Nanobody replacements at a site on a bacterial AraC family transcriptional regulator

A phenylalanine on a helix of the target, a bacterial AraC family transcriptional regulator, lay amid side chains from the starting nanobody's framework and all three of its CDR loops. Every structure and outcome described here was predicted by a model, and none was measured in an experiment.

Target sequence: MKHALEHILNHYQDSFRIEDLAQLVKMSVPSFHRNFKEITGMSPIQFQKQLRLQEARRLLLSGSENAADAAFQVGYESPTQFSREYSRMFGVPPKEDMKRFKVTRDRIRQLFDRIGVPGV

Starting nanobody: QVQLVEYGGGSVQAGGYLRLSCVASGSIAGLSRMGWYRQAPGKERELVASINKDGRTNYADSVKGRFTISRDNAKNTVYLQMNSLKPEDTAVYYCAAVLPGYRPLIYWGQGTQVTVSS

Folding the sequences together gives this model.
């Protein structure tokens, strides 16, 4: 199972087949699904979505990427699908999440500037 | 590191066509998706077309039916065939490529100018 998790962690930008992951760890497909869910608490496809969306959010909130660039970088084919799945996971659309985070960061920077601590 | 070089930009009349190419070199083993972006003056950079490692393509609505992305795996080259060009297609076109991993990297070319005059 460890090799399947490592493979997904390093290749989640690309599509994969469950059969190939199961073969990598020498398991039947049903056994692989059961073990994967027991270890991770989710299906392999849900795990891939988690990795894609968590990394996309990190890229967006770092301030260096827009929503379309982040979606592309983590393997989404459609900006519309990305926005929908992002909103479902985080409860807020990508552009609104960026806007809210920027406002919070700017408030924290202004505080640190007043007390003489260098900002982010 | 990955280096991307764009070719084929230029000036063309509306209704014309151009073919862009982007050649990848360097540490390119395992490159994932490749794509074309464009940026017009004063506008945000936008994704125009992408092609996955498995050959699946996607297009911005503004270019569907006019532009075609393709790749030659043997030459590590991605192409953008641009037909029925319009003045609103005028922009700098950038090639992009993703190196996969836990924290993926995105590489950009320097860009090539496309100018469509009416």
């Amino acid at each position: 199972m460890k090799h399947a998790l490592e493979h997904i962690l390093n290749h989640y930008q690309d599509s994969f087949r469950i059969e190939d992951l199961a073969q990598l760890v020498k398991m039947s497909v049903p056994s692989f699904h059961r073990n994967f869910k027991e270890i991770t608490g989710m299906s392999p496809i849900q795990f891939q979505k988690q990795l894609r969306l968590q990394e996309a959010r990190r890229l967006l909130l770092s301030g260096s990427e827009n929503a379309a660039d982040a979606a592309f970088q983590v393997g989404y084919e459609s900006p519309t699908q990305f926005s929908r799945e992002y909103s479902r996971m985080f409860g807020v659309p990508p552009k609104e999440d960026m806007k809210r985070f920027k406002v919070t960061r700017d408030r924290i920077r202004q505080l640190f500037d007043r007390i003489g601590v260098p900002g982010v | 590191q990955v280096q991307l070089v764009e070719y084929g930009g230029g000036s063309v009349q509306a209704g014309g066509y151009l073919r862009l190419s982007c050649v990848a070199s360097g540490s390119i083993a395992g490159l994932s998706r490749m794509g074309w972006y464009r940026q017009a003056p004063g506008k945000e950079r936008e994704l125009v077309a992408s092609i996955n490692k498995d050959g699946r393509t996607n297009y911005a609505d503004s270019v569907k039916g006019r532009f075609t992305i393709s790749r030659d795996n043997a030459k590590n080259t991605v192409y953008l065939q641009m037909n029925s060009l319009k003045p609103e297609d005028t922009a700098v076109y950038y090639c992009a490529a993703v190196l996969p991993g836990y924290r993926p990297l995105i590489y950009w070319g320097q860009g090539t100018q496309v100018t469509v005059s009416s």

Residues are numbered sequentially along each chain, not by an antibody scheme. Around that phenylalanine, Phe72, the target presented Asp69, Gln73 and Glu77, while its Leu9 to Ser15 stretch offered further hydrogen bonds. Each mutant was compared with its parent, the best design up to that point.

(1) G101S, in CDR3, was predicted to diminish binding. Serine kept the glycine's backbone hydrogen bonds to target Asn10 and Gln13. Elsewhere, binder Pro100 settled against target Gln13, and binder Trp108 lost contact with target Asp69. The loop may favor the conformational freedom of glycine, although the contacts did not clearly explain the loss.

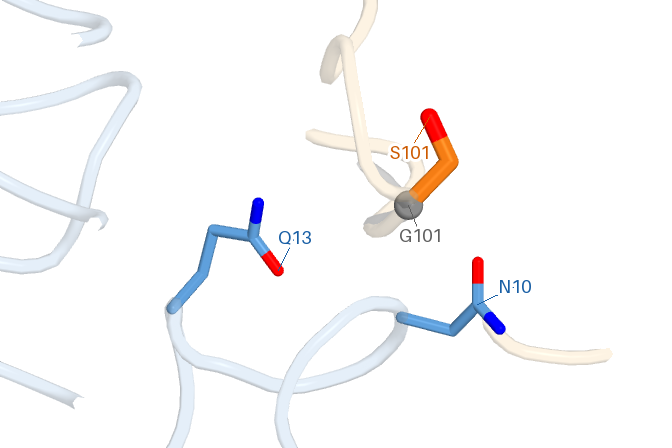
G101S is shown with target Asn10 and Gln13, with the old side chain in gray, the new one in orange and target residues in blue. Each close-up shows one of several predicted models, with close polar atoms joined by dashes; some don't hold up in repeat predictions, and the text doesn't count them.

(2) With N52L/Y102G, predicted affinity decreased sharply. In the parent, Asn52 of CDR2 hydrogen-bonded to target Glu77, and Tyr102 of CDR3 rested on target Leu9 while its backbone bonded to Leu9 and Tyr12. The mutant could not be placed reliably. Leucine lacks a polar group and glycine has no side chain to pack, so either could have been responsible.

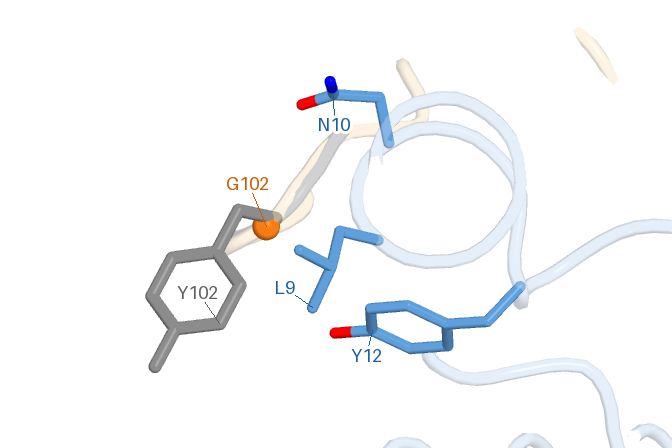
Y102G is shown with target Leu9, Asn10 and Tyr12.

(3) S32N/P104T was predicted to destabilize the complex severely. Ser32 of CDR1 had hydrogen-bonded to target Asp14, and Pro104 of CDR3 had nestled among target Gln13, Glu55 and Gln73. No dependable structure emerged. Crowding near Asp14 and loss of proline's rigidity were both plausible causes that this mutant could not separate.

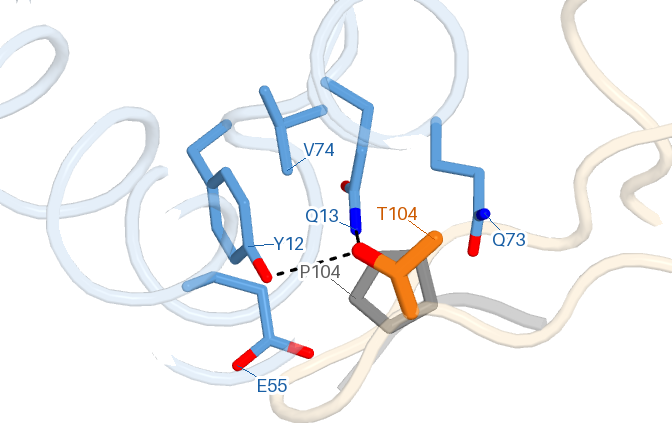
P104T is shown with target Tyr12, Gln13, Glu55, Gln73 and Val74.

(4) P100R left predicted affinity essentially unchanged. The CDR3 proline only grazed target Asn10 and Gln13, whereas arginine lay against target His11 and hydrogen-bonded to it. The cost of ordering a long, flexible side chain may have offset these contacts, and the replacement was not kept.

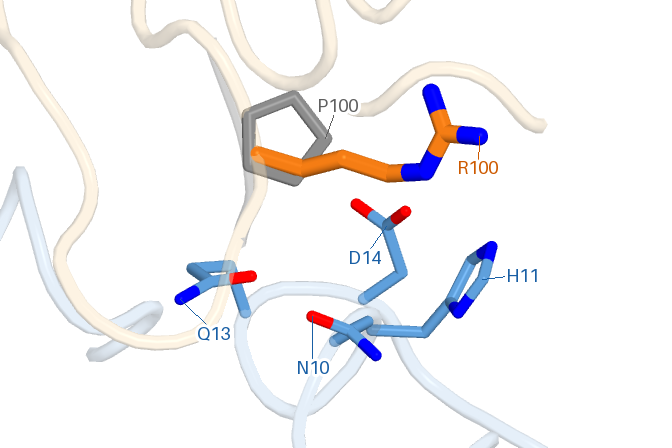
P100R is shown with target Asn10, His11, Gln13 and Asp14.

(5) Predicted affinity decreased with R56H/R103K. Arg56 of CDR2 had formed a salt bridge with target Glu77, which histidine scarcely reached. In CDR3, Lys103 lacked the arginine's salt bridge to target Glu55 yet stayed beside the like-charged target Arg58. Binder Pro104 also lost its backbone hydrogen bond to target Gln73. A new salt bridge from binder Lys53 to target Asp14 apparently fell short of compensating.

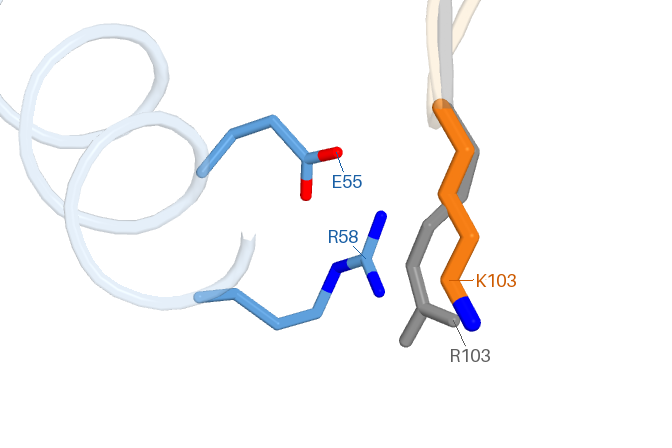
R103K is shown with target Glu55 and Arg58.

(6) N58Y, in CDR2, was predicted to boost binding. Asparagine had touched only target Glu77, whereas tyrosine extended across Glu77, Ser78 and Pro79, where a target loop enters a helix. Aromatic rings pack well against proline, and the broader contact probably accounted for the gain. This mutant became the parent.

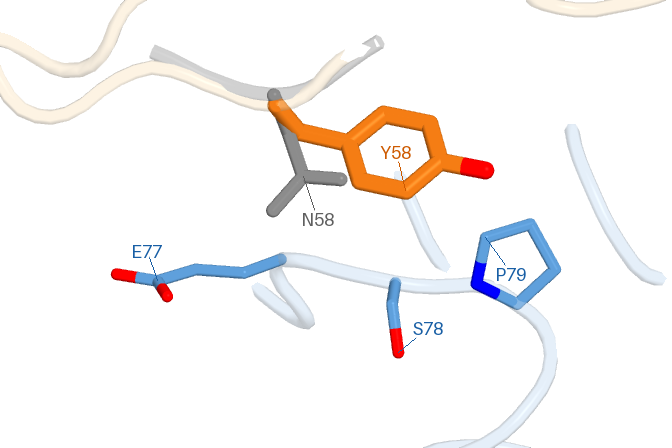
N58Y is shown with target Glu77, Ser78 and Pro79.

(7) K53R made no appreciable difference to predicted affinity. Lysine and arginine at this CDR2 position each formed a salt bridge with target Asp14, suggesting that either positive group served equally well. The parent retained lysine.

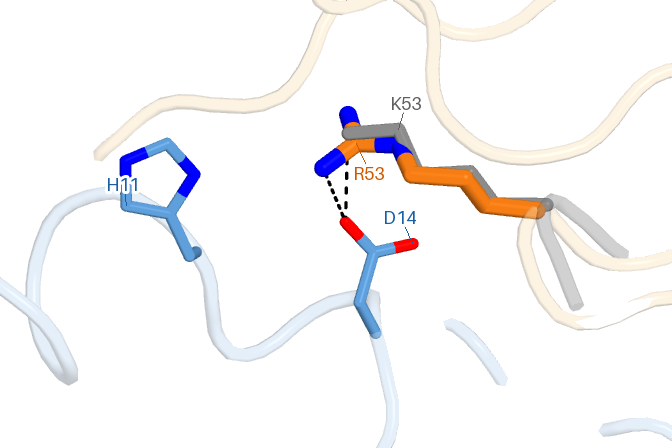
K53R is shown with target His11 and Asp14.

(8) Predicted affinity held about level with Y102R. Like tyrosine, arginine leaned on target Leu9 and made a backbone hydrogen bond to target Tyr12, although binder Pro104 lost its bond to target Gline's neighbor-independent partner, Gln73. The aliphatic stem of arginine probably stood in for the ring. Tyrosine was kept.

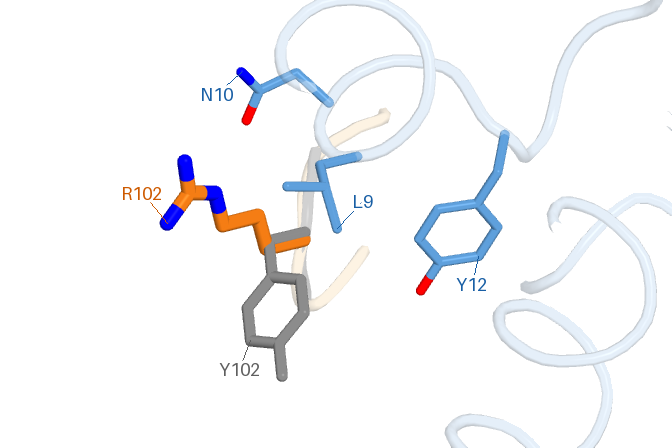
Y102R is shown with target Leu9, Asn10 and Tyr12.

(9) G101Y was predicted to diminish binding greatly. Glycine had brought the CDR3 backbone within hydrogen-bonding distance of target Asn10 and Gln13, and with tyrosine no credible binding mode was found. Together with the smaller loss for serine, this suggested that the position had little room for a side chain or required a backbone geometry suited to glycine.

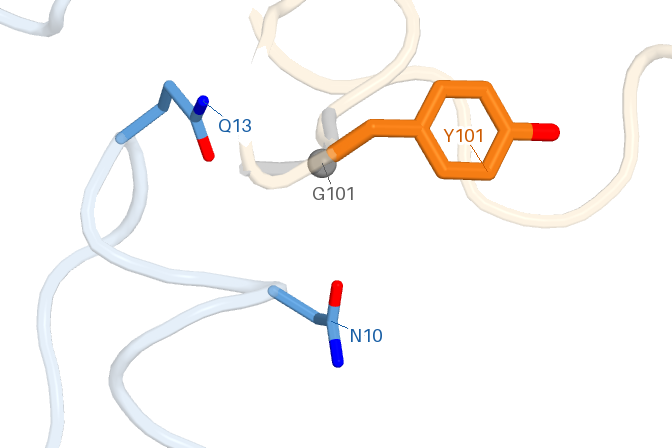
G101Y is shown with target Asn10 and Gln13.

(10) A96Q/P100K brought a large decrease in predicted affinity. Ala96, at the base of CDR3, had sat against target Phe72, while binder Pro100 merely brushed target Asn10, Gln13 and Asp14. The mutant's placement was too uncertain to interpret. Since position 100 had tolerated arginine, crowding of Phe72 by glutamine seemed the likelier cause, but it was not tested alone.

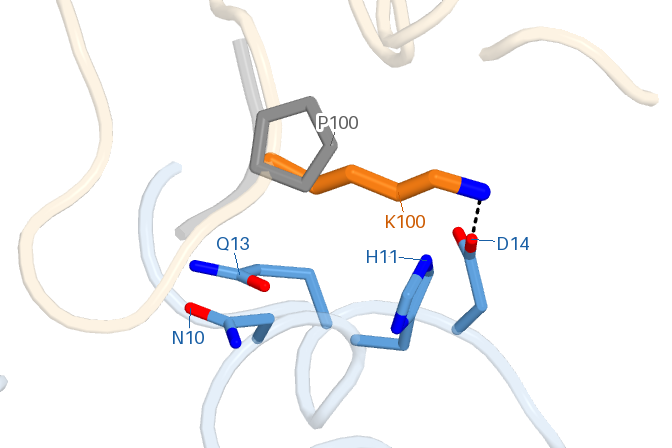
P100K is shown with target Asn10, His11, Gln13 and Asp14.

(11) S32K was predicted to destabilize the complex strongly. Serine had hydrogen-bonded to target Asp14, and although lysine could in principle pair with that acid, no reliable complex was obtained. The position probably needed a short side chain more than a complementary charge, a reading consistent with the earlier mutant containing S32N.

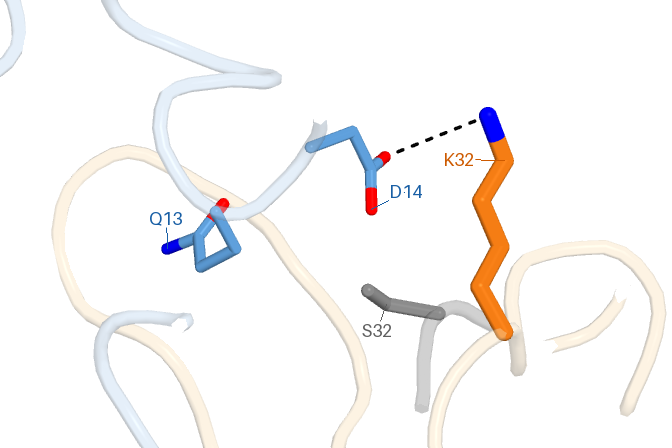
S32K is shown with target Gln13 and Asp14.

(12) Predicted affinity increased with L105T/I106L, in CDR3. Residue 105 made only glancing contact with target Gln73 before and after. Leu106 preserved the isoleucine's packing against target Phe72 and Gln73 and also reached Asp69, while binder Pro104 lost its backbone bond to Gln73. Leucine may have fitted the helix better, or threonine may have suited an exposed position. Both were carried forward.

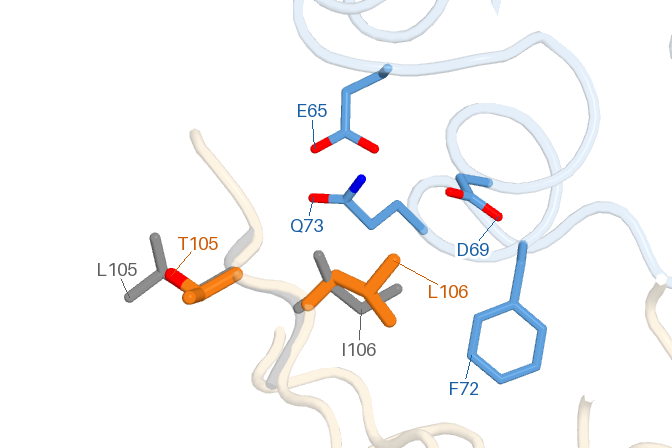
L105T/I106L is shown with target Glu65, Asp69, Phe72 and Gln73.

(13) V98T/P104T was predicted to diminish binding. Binder Thr98 kept the valine's contacts with target Phe72 and Gln73, and Thr104 added contacts with target Tyr12 and Val74 and a hydrogen bond to Gln73. However, binder Arg33 lost its bond to the target Tyr76 backbone, and binder Leu106 withdrew from target Asp69. A hydroxyl beside Phe72, or a looser CDR3, may have outweighed the additions.

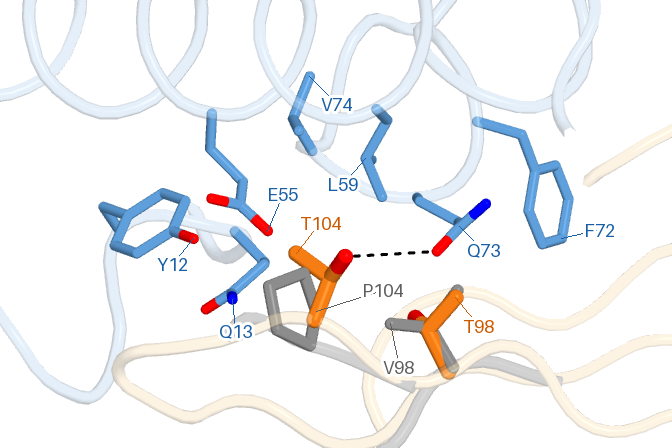
V98T/P104T is shown with target residues including Tyr12, Gln13, Glu55, Phe72, Gln73 and Val74.

(14) R33I/N52T was predicted to stabilize the complex. In CDR1, isoleucine gave up the arginine's hydrogen bonds to the backbone of target Phe72 and Tyr76, but packed against Glu77 as well as Phe72 and Gly75. In CDR2, Thr52 touched Glu77 without the asparagine's hydrogen bond. Binder Ser50 gained a hydrogen bond to the Glu77 backbone, Tyr37 gained one to target Asp69, and Leu47 moved from target Phe72 to Pro79. The binder's Lys53 salt bridge and Leu106 contact with Asp69 were lost. The smaller side chains may jointly have let the surfaces settle more snugly, and this mutant became the parent.

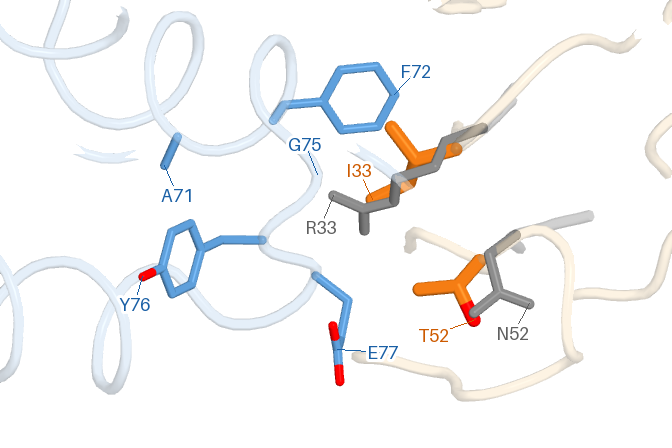
R33I/N52T is shown with target Ala71, Phe72, Gly75, Tyr76 and Glu77.

(15) With R56Y, predicted affinity decreased steeply. Despite lying near target Arg52, the binder's arginine had formed a salt bridge with target Glu77 and a hydrogen bond with Ser15. The mutant shifted on the target, leaving tyrosine in faint contact with target Leu61 and separating binder Lys53 and Trp108 from target Asp14 and Asp69, respectively. Arginine therefore appeared to anchor the orientation, in keeping with the earlier mutant containing R56H.

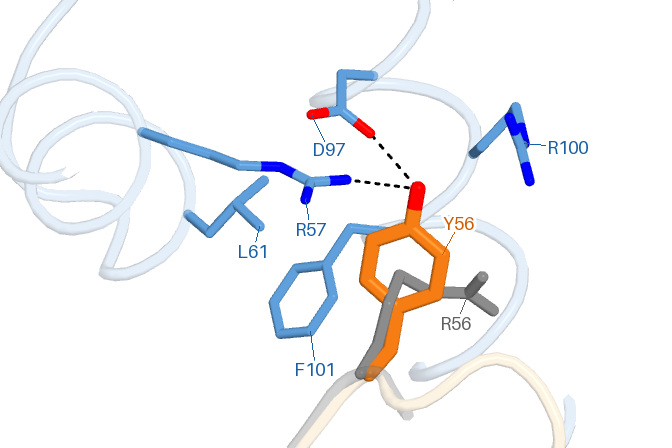
R56Y is shown with target Arg57, Leu61, Asp97, Arg100 and Phe101, with the parent overlaid on the mutant's pose.

(16) I33V/Y102I was predicted to diminish binding substantially. The shorter Val33 retained contact with target Phe72 and Gly75 but not Glu77, while Ile102 kept the tyrosine's contacts with target Leu9 and Tyr12. Binder Trp108 left target Asp69, and binder Lys53 regained its salt bridge to target Asp14. These modest changes did not readily explain so large a loss.

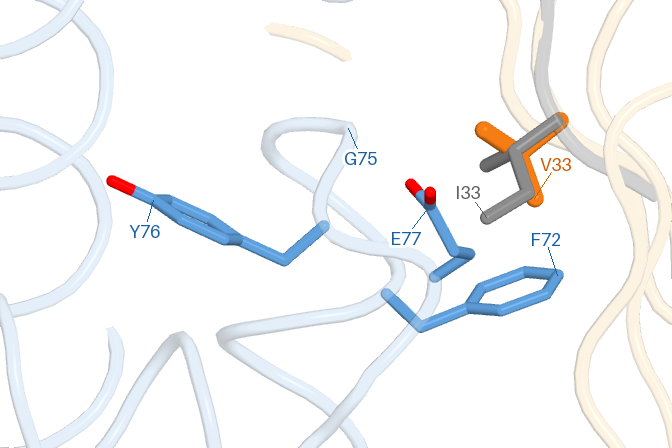
I33V is shown with target Phe72, Gly75, Tyr76 and Glu77.

(17) Y58D/P104E was predicted to destabilize the complex greatly. Binder Tyr58 had covered target Glu77 through Pro79, and Pro104 had fitted against target Gln13, Glu55 and Gln73. The mutant yielded no trustworthy arrangement. Its new carboxylates would have faced Glu77 and Glu55, so repulsion may have compounded the removal of the rings.

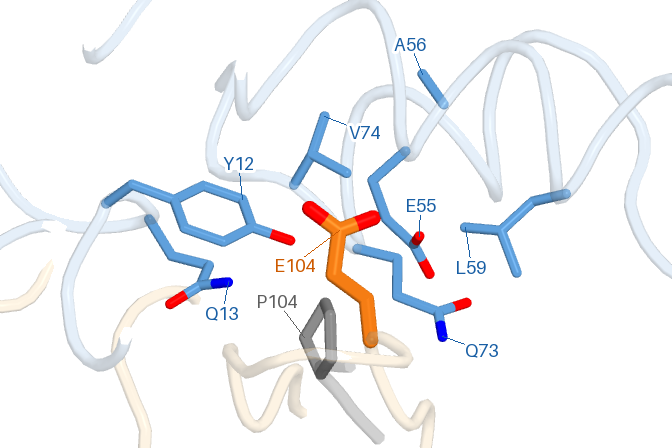
P104E is shown with target residues including Gln13, Glu55 and Gln73, with the mutant overlaid on the parent's pose.

The best design overall was mutant 14, which carried R33I/N52T/N58Y/L105T/I106L. Its predicted affinity was far higher than that of the starting nanobody, although confidence in the modelled interface was moderate.

Final nanobody: QVQLVEYGGGSVQAGGYLRLSCVASGSIAGLSIMGWYRQAPGKERELVASITKDGRTYYADSVKGRFTISRDNAKNTVYLQMNSLKPEDTAVYYCAAVLPGYRPTLYWGQGTQVTVSS

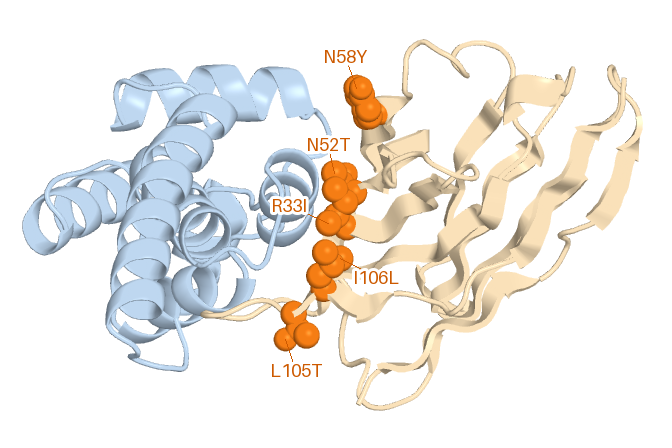
The final complex is shown with the target in pale blue, the binder in pale orange and side chains that differ from the start as orange spheres.

Taken together, the predictions favored a binder that surrounded target Phe72 with mostly nonpolar side chains, namely Ile33, a small Ala96, Val98 and Leu106, and laid an aromatic Tyr58 across target Glu77 through Pro79. Only the Tyr58 gain was isolated, since Ile33 arrived with Thr52 and Leu106 with Thr105. The favored polar anchors were a long, positive Arg56 at target Glu77 and Ser15 and a short Ser32 at target Asp14. In CDR3, the predictions preferred Gly101 for backbone pairing and Pro104 for compact packing, though the latter was only replaced alongside other residues.

Binder positions 53, 100 and 102 accepted arginine without benefit. The predictions argued against adding a side chain at 101, lengthening residue 32 or removing the charge at 56. Less directly, paired replacements argued against bulk at 96 and against acids at 58 and 104, where the target presented its own glutamates.